A nanobody against a Pseudomonas orphan protein

A methionine on one strand of the target, an orphan protein from Pseudomonas, lies against CDR2 of the starting nanobody, in a site that also takes in loops and a helix. None of these binders has been made or assayed, and all structures and binding effects are computed.

Target sequence: MKSLLLFAAIALSGAMFVGYYEKMEDADPEKVFFIKKHPTLQIKFVNIFANEADDKKLTRLSDVERQYVIDYCNYRLGISTELKTQQDLEQCKQR

Starting nanobody: EVQLQASGGGLVQPGGSLRLSCAASGITDGIVVMSWYRQAPGKQREVVATIILESIAGYQDSVEGRFTISRDMAKNTVYLQMNSLKPEDTAVYFCNARGIGLLPEEYWGQGTQVTVSS

Co-folded model of the target and the binder:
């Protein structure tokens, strides 16, 4: 009984603290795993700066893309943002 | 469920162009990755191009520079602009979408035939 509970707790902890985003390897997405800065059940994230996409403009992002950027910034980088300025977006680059 | 409807195939001469479209319908929330695959007679299905949201596109080496994938999330449609077509591009082209979540679902459209012949 305790072994099952321990296994379940380890599995839940893994899901809470490990995430990934995808970058392109030719036409195939490749998973890049990371340790989340905050716990969440969300496992898959989007890094819009993957594959050297350094010139993204805040005004060109759809509402869906903005939310993915906010989530990535928070859980991958530990930066809480509302994405109100271009500088806010630039903070969300990897590193 | 998500349903994908591909269209735009046809017969074209070498050097020509075609634009494939794939419209998604149903519950499309959470579809993050969409791809075009192709399958030539006697060959395995292969990925040709992939796009993440509207932002990040990748291509098979043999089509890079000639094909452009794009996606309009407002129209729930992904496109493949195929330029400088060659006989080796002849295949049935399929669109593919992948959902997000703990158990991601994968969805396929029916194929559209592209034939490049003089």
């Amino acid at each position: 009984m305790k072994s099952l509970l321990l296994f379940a707790a380890i599995a839940l902890s893994g899901a809470m603290f490990v995430g990934y985003y995808e970058k392109m390897e030719d036409a195939d997405p490749e998973k890049v795993f990371f340790i989340k800065k905050h716990p969440t059940l969300q496992i898959k994230f989007v890094n819009i700066f993957a594959n050297e996409a350094d010139d993204k403009k805040l005004t060109r992002l759809s509402d869906v893309e903005r939310q993915y950027v906010i989530d990535y910034c928070n859980y991958r980088l530990g930066i809480s943002t509302e994405l109100k300025t271009q500088q806010d977006l630039e903070q969300c680059k990897q590193r | 469920e998500v349903q994908l409807q591909a269209s735009g195939g046809g017969l074209v001469q070498p050097g020509g162009s075609l634009r494939l479209s794939c419209a998604a319908s149903g519950i499309t929330d959470g579809i993050v990755v969409m791809s075009w695959y192709r399958q030539a007679p006697g060959k395995q299905r292969e990925v040709v191009a992939t796009i993440i949201l509207e932002s990040i596109a990748g291509y098979q080496d043999s089509v890079e520079g000639r094909f452009t994938i794009s996606r309009d999330m407002a129209k729930n449609t992904v496109y493949l602009q195929m330029n400088s077509l060659k006989p080796e591009d002849t295949a049935v082209y399929f669109c593919n979408a992948r959902g997000i979540g703990l158990l991601p679902e994968e969805y396929w459209g029916q194929g559209t035939q592209v034939t490049v012949s003089s």

Numbering is sequential along each chain, with no antibody scheme applied. Mutations are always in the binder, and each mutant is compared with the baseline, the best design up to that point.

(1) The G99->D mutant should bind about as well as the baseline, which is retained. In CDR3, glycine only grazes target K44, and aspartate finds no stable partner, so the added charge appears to go unused.

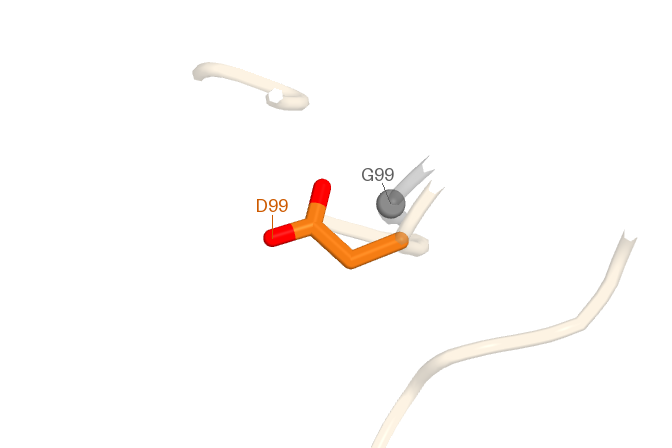
G99->D has no target residue near enough to draw; in close-ups the old side chain is gray, the new one orange and target residues blue. Only one of the repeated predictions is pictured each time, with dashes for its possible hydrogen bonds; the description keeps to bonds found in a majority of the models.

(2) Relative to the baseline, T50->Y + I56->L + G58->L + L102->F seems to strongly disfavor complex formation. No reliable pose emerges. In the baseline, CDR2 residues T50 and I56 lie against target M24 and I48/N51, respectively, while L102 of CDR3 meets target I43. Added bulk may be responsible, but no single mutation can be blamed.

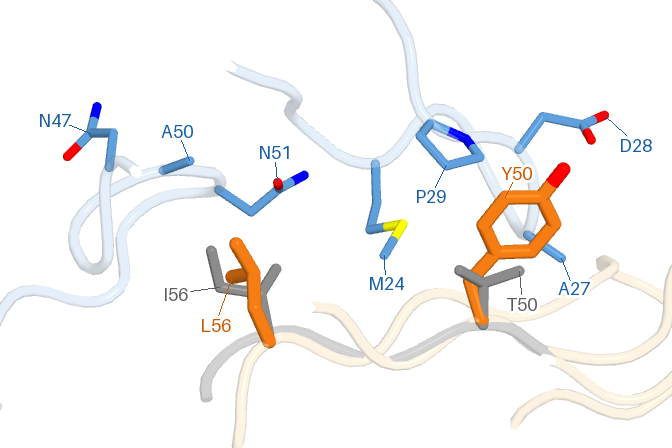
I56->L and T50->Y, overlaid on the earlier pose, with target M24, A27, P29 and N51.

(3) S55->Q is likely a major setback. This CDR2 serine hydrogen-bonds to target E65 and makes a backbone hydrogen bond with target K56. With glutamine the complex cannot be modelled confidently, suggesting that a longer polar side chain does not fit.

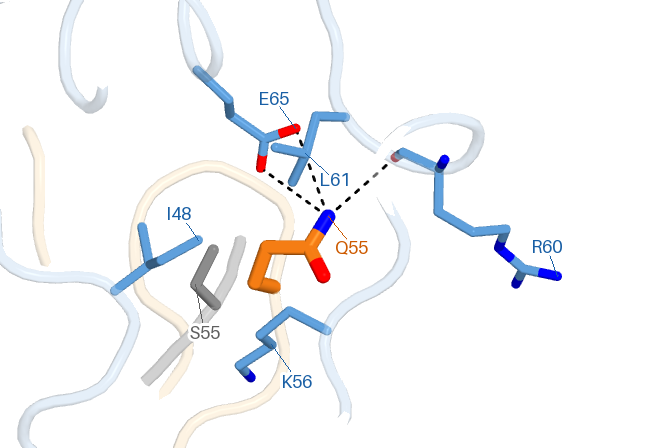
S55->Q with target I48, K56, L61 and E65.

(4) When E54->W is compared with the baseline, its predicted binding is worse. Tryptophan removes a like-charge pairing with target E65 and rests against target L61 and E65. However, S55 loses its bonds to target K56 and E65, and Y59 its backbone bond to target D26. The new packing apparently fails to repay these losses.

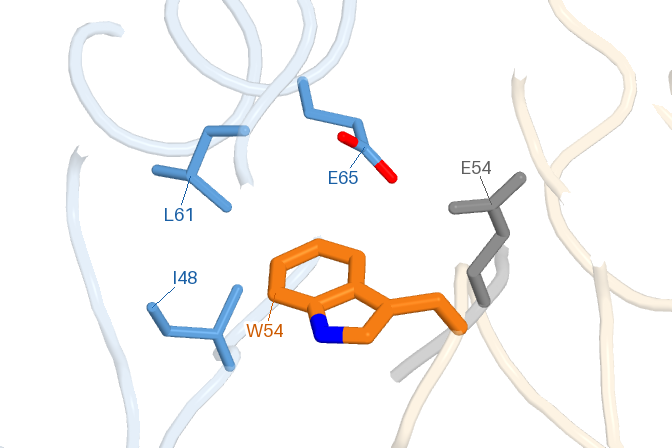
E54->W with target I48, L61 and E65.

(5) The L53->Y mutant should bind far less tightly than the baseline. Leucine, in CDR2, nestles against target V46 and the helix residues E65 and Y68. Tyrosine yields no dependable pose, perhaps because its rigid, hydroxyl-bearing ring cannot occupy the same space.

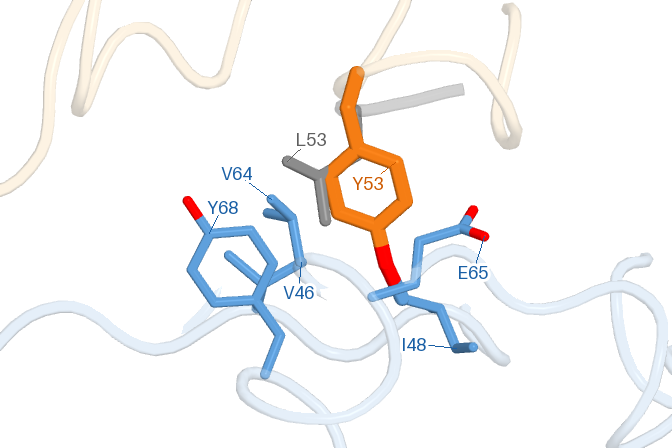
L53->Y with target V46, V64, E65 and Y68.

(6) T50->L seems to weigh heavily against complex formation. Threonine both contacts target M24 and hydrogen-bonds to the backbone of target A27. Leucine is larger and has no hydroxyl, either of which could explain why no credible pose is found.

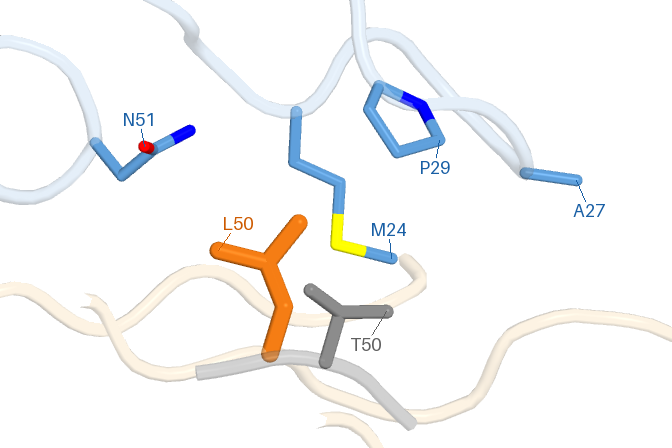
T50->L with target M24, A27 and P29.

(7) T50->Q + S55->A + G58->P + I100->T is likely a severe setback, and its pose is unresolved. It removes two hydrogen-bonding hydroxyls from CDR2, constrains that loop with proline, and shortens a CDR3 side chain that lay against target K44 and Y68. These effects cannot be separated.

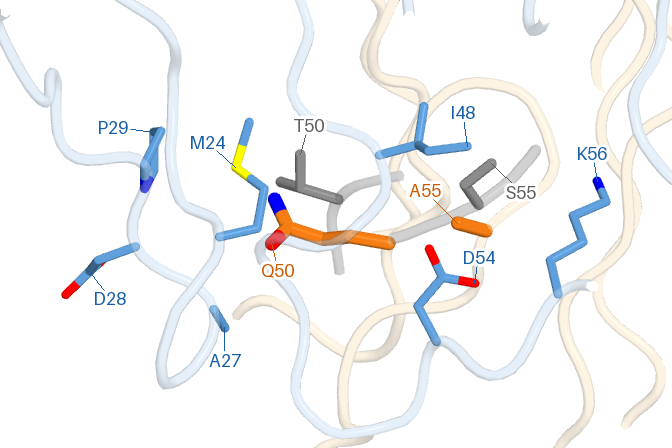
S55->A and T50->Q with target M24, A27, I48 and K56.

(8) For V33->T + I52->T + L53->F + G99->I, computed binding is worse than the baseline's. The pose shifts, T52 only brushes target E22 and M24, and F53 keeps none of leucine's contacts. T33 and I99 have no steady partners. E54 gains a salt bridge to target K44, but S55 loses both hydrogen bonds, so disturbance of CDR2 is a plausible cause.

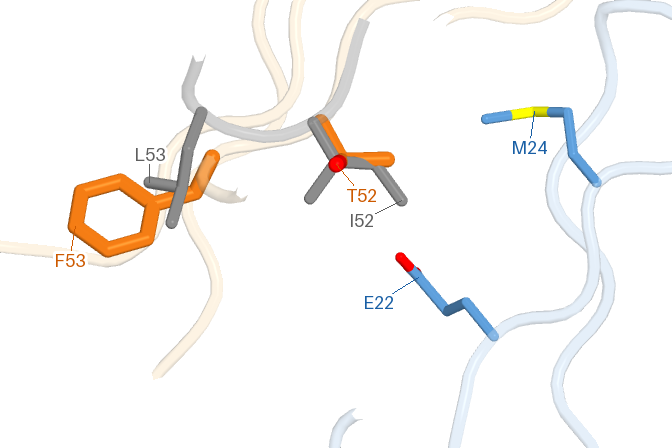
I52->T and L53->F with target E22 and M24, the old binder overlaid on the new pose.

(9) The V32->D + G99->D + I100->A + P104->G mutant should bind more tightly, and becomes the baseline with all four mutations. In CDR1, residue 32 trades packing against target Y68 for a salt bridge with target K44, despite the nearby negative charge of target E22. A100 only skims target K44 and Y68, D99 and G104 have no stable contacts, and L102 leaves target I43. The salt bridge is an attractive explanation, although this mutant does not isolate it.

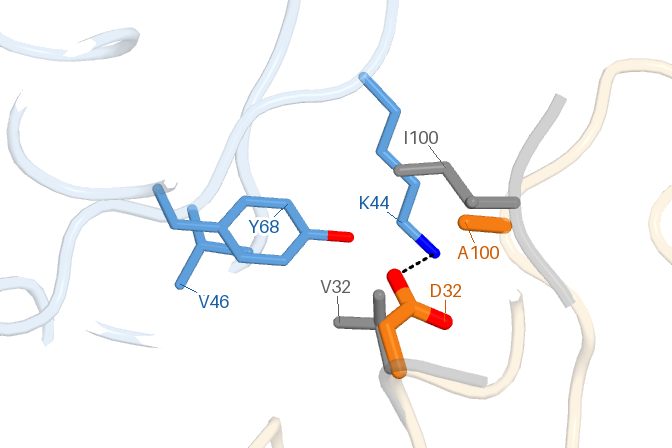
V32->D and I100->A with target K44, V46 and Y68.

(10) Relative to the baseline, A57->S seems to favor complex formation, and it is carried forward. In CDR2, alanine scarcely reaches target M24, whereas serine makes a backbone hydrogen bond with target N51. I56 gains packing against that asparagine and D99 a salt bridge to target K44, while I52 loses contact with target E22 and V46. A small polar residue may help seat the loop.

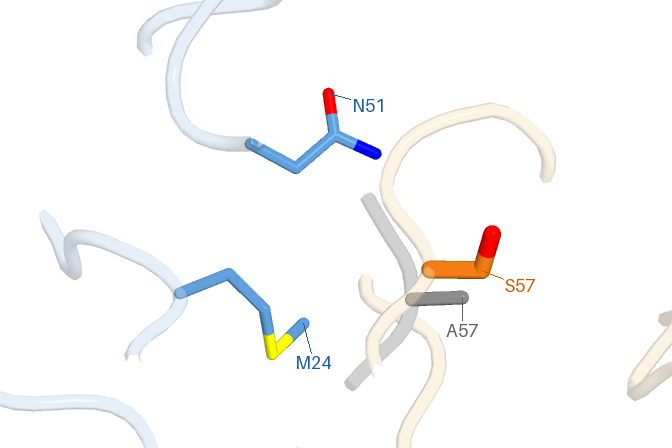
A57->S with target M24 and N51.

(11) S57->R is likely a large step backward. Arginine loses the bond to target N51 and only grazes target M24 and E52, forming no salt bridge despite its charge. The links from D99 to target K44 and A100 to target Y20 also disappear. The position appears to suit a short side chain.

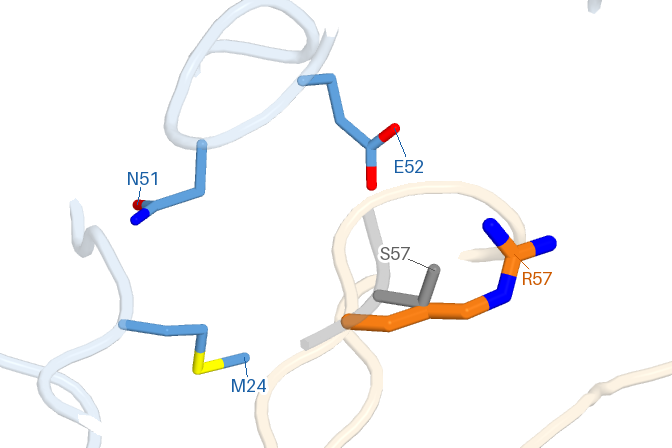
S57->R with target M24, N51 and E52.

(12) Set against the baseline, T50->M has much worse predicted binding. Methionine still touches target M24 and P29 but loses the hydrogen bond to target A27. Further away, D99 releases target K44, and L102 its contacts with target Y20 and K31. As with leucine, nonpolar bulk seems a poor substitute for the small hydroxyl-bearing side chain.

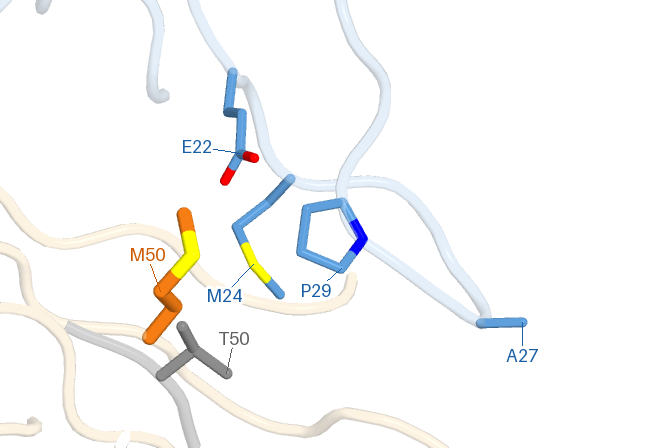
T50->M with target E22, M24, A27 and P29.

(13) The I52->A + S55->R + G58->P + G101->L mutant should bind far more weakly, and no trustworthy pose is obtained. It trims a side chain that lay on target M24, enlarges the serine beside target I48 and E65, and replaces two flexible glycines. Crowding at 55 would agree with the glutamine result, but is not isolated.

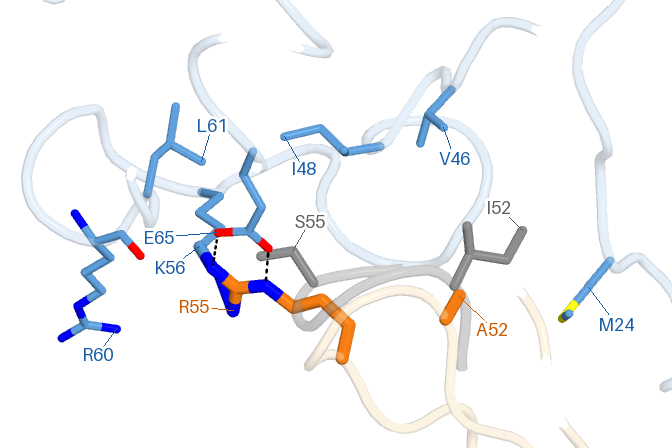
S55->R and I52->A with target M24, I48, K56 and E65.

(14) L53->K + S57->A + G58->Y + D99->R seems to strongly disfavor the complex, which has no reliable model. Lysine puts charge at a largely hydrophobic contact, alanine undoes an earlier gain, tyrosine adds bulk near target M24, and arginine reverses a charge paired with target K44. Any of these could contribute.

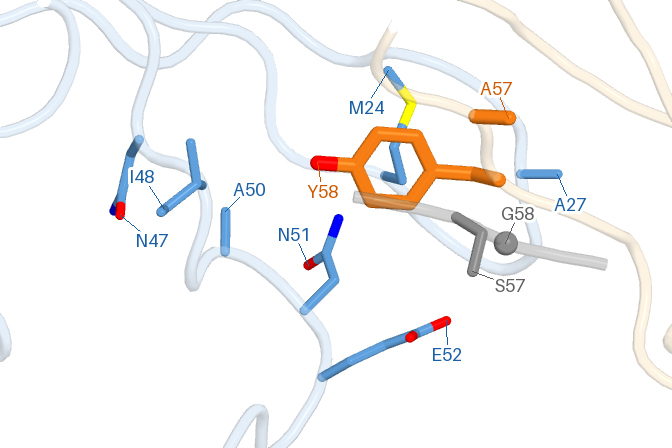
G58->Y and S57->A with target M24, A27, I48 and N51.

(15) D32->V + S55->G + S57->A + A100->S is likely a substantial setback. V32 returns to target Y68 and gives up the salt bridge. G55 no longer holds target I48, K56 or E65, A57 loses the bond to target N51, and S100 loses the bond to target Y20. The loss of so many polar links together probably accounts for the drop.

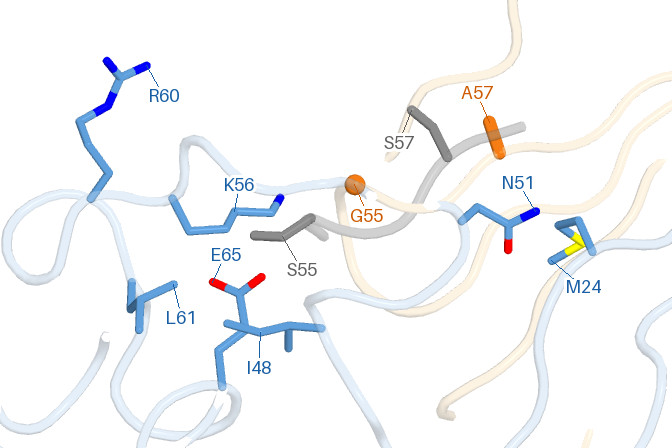
S55->G and S57->A with target I48, N51, K56 and E65.

(16) On comparison with the baseline, D32->R is predicted to bind worse. Arginine forms a salt bridge with target E22, hydrogen-bonds to the backbone of target F45 and lies along target K44 and Y68. Yet it replaces attraction to that lysine with like charge, and Y59 loses its bond to target D26. Pairing with the lysine appears more valuable here than the added contacts.

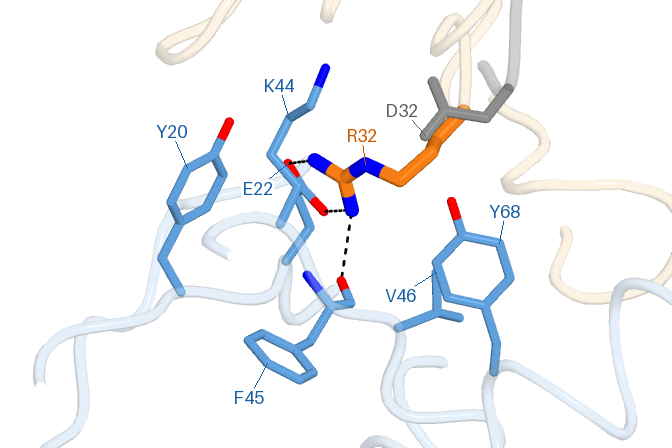
D32->R with target E22, K44, F45 and Y68.

(17) The G30->L + L53->D + I56->F + G58->S mutant should bind much less tightly. The pose moves, and D53 pairs with target K44 in place of leucine's packing. F56 contacts target V46, I48, N51 and E52, S58 bonds to the backbone of target A27, and L30 has no steady partner. E54 and S55 both lose their bonds to target E65, suggesting that the new contacts come at the cost of the grip on the helix.

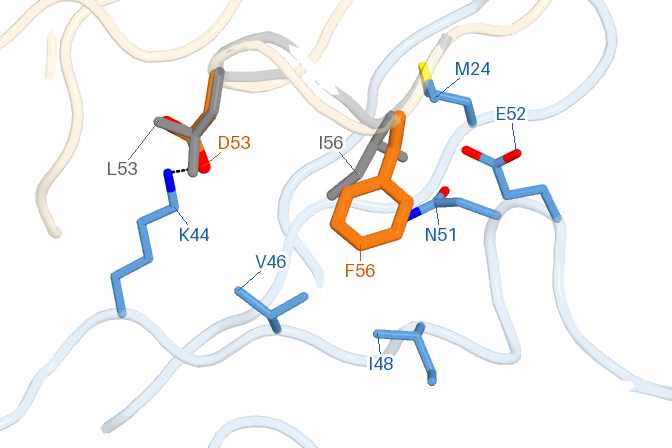
I56->F and L53->D with target K44, V46, I48 and N51, the old binder overlaid on the new pose.

(18) Relative to the baseline, S55->Y + I56->F + S57->K + Y59->W seems to greatly disfavor complex formation. It enlarges four CDR2 residues that engage target E65, I48, N51 and D26, and no convincing pose results. Crowding is plausible, since larger residues at 55 and 57 also fare badly alone.

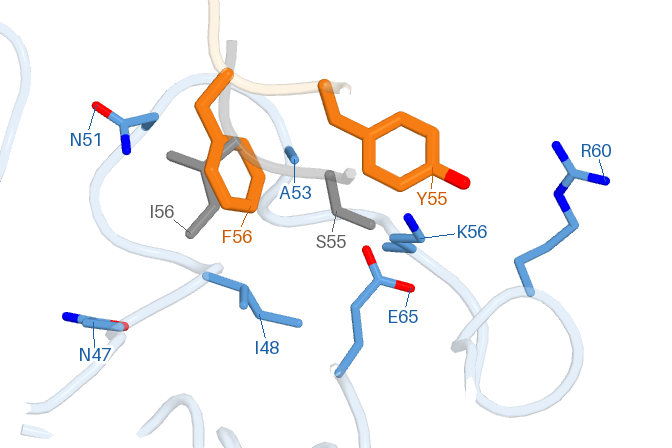
I56->F and S55->Y with target I48, N51, K56 and E65.

The best design is mutant 10, carrying V32->D + A57->S + G99->D + I100->A + P104->G. It is predicted to bind far better than the starting nanobody, with a confidently modelled interface.

Final nanobody: EVQLQASGGGLVQPGGSLRLSCAASGITDGIDVMSWYRQAPGKQREVVATIILESISGYQDSVEGRFTISRDMAKNTVYLQMNSLKPEDTAVYFCNARDAGLLGEEYWGQGTQVTVSS

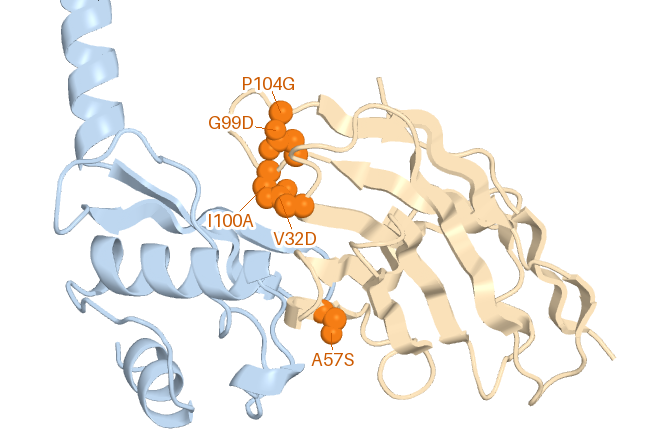
The final complex, with the target pale blue, the binder pale orange and side chains that differ from the start as orange spheres.

The predictions favor a closely fitted CDR2 that combines small hydroxyl-bearing residues with aliphatic ones. T50 bonds to the backbone of target A27, S55 to target K56 and E65, and S57 to target N51. Between them, I52 and I56 cover target M24 and L53 meets target V46 and Y68, while the backbone of Y59 pairs with that of target D26. Beyond CDR2, the models favor acid facing target K44, supplied by D32 and D99, although D99 alone brings no gain. R98 pairs with target E22, and A100 and L102 make backbone bonds with target Y20.

The predictions argue against larger side chains at binder positions 50, 55 and 57, tyrosine at 53, tryptophan at 54 and arginine at 32. Extra contacts are not favored in these models when they displace the hydrogen bonds that hold CDR2 in place.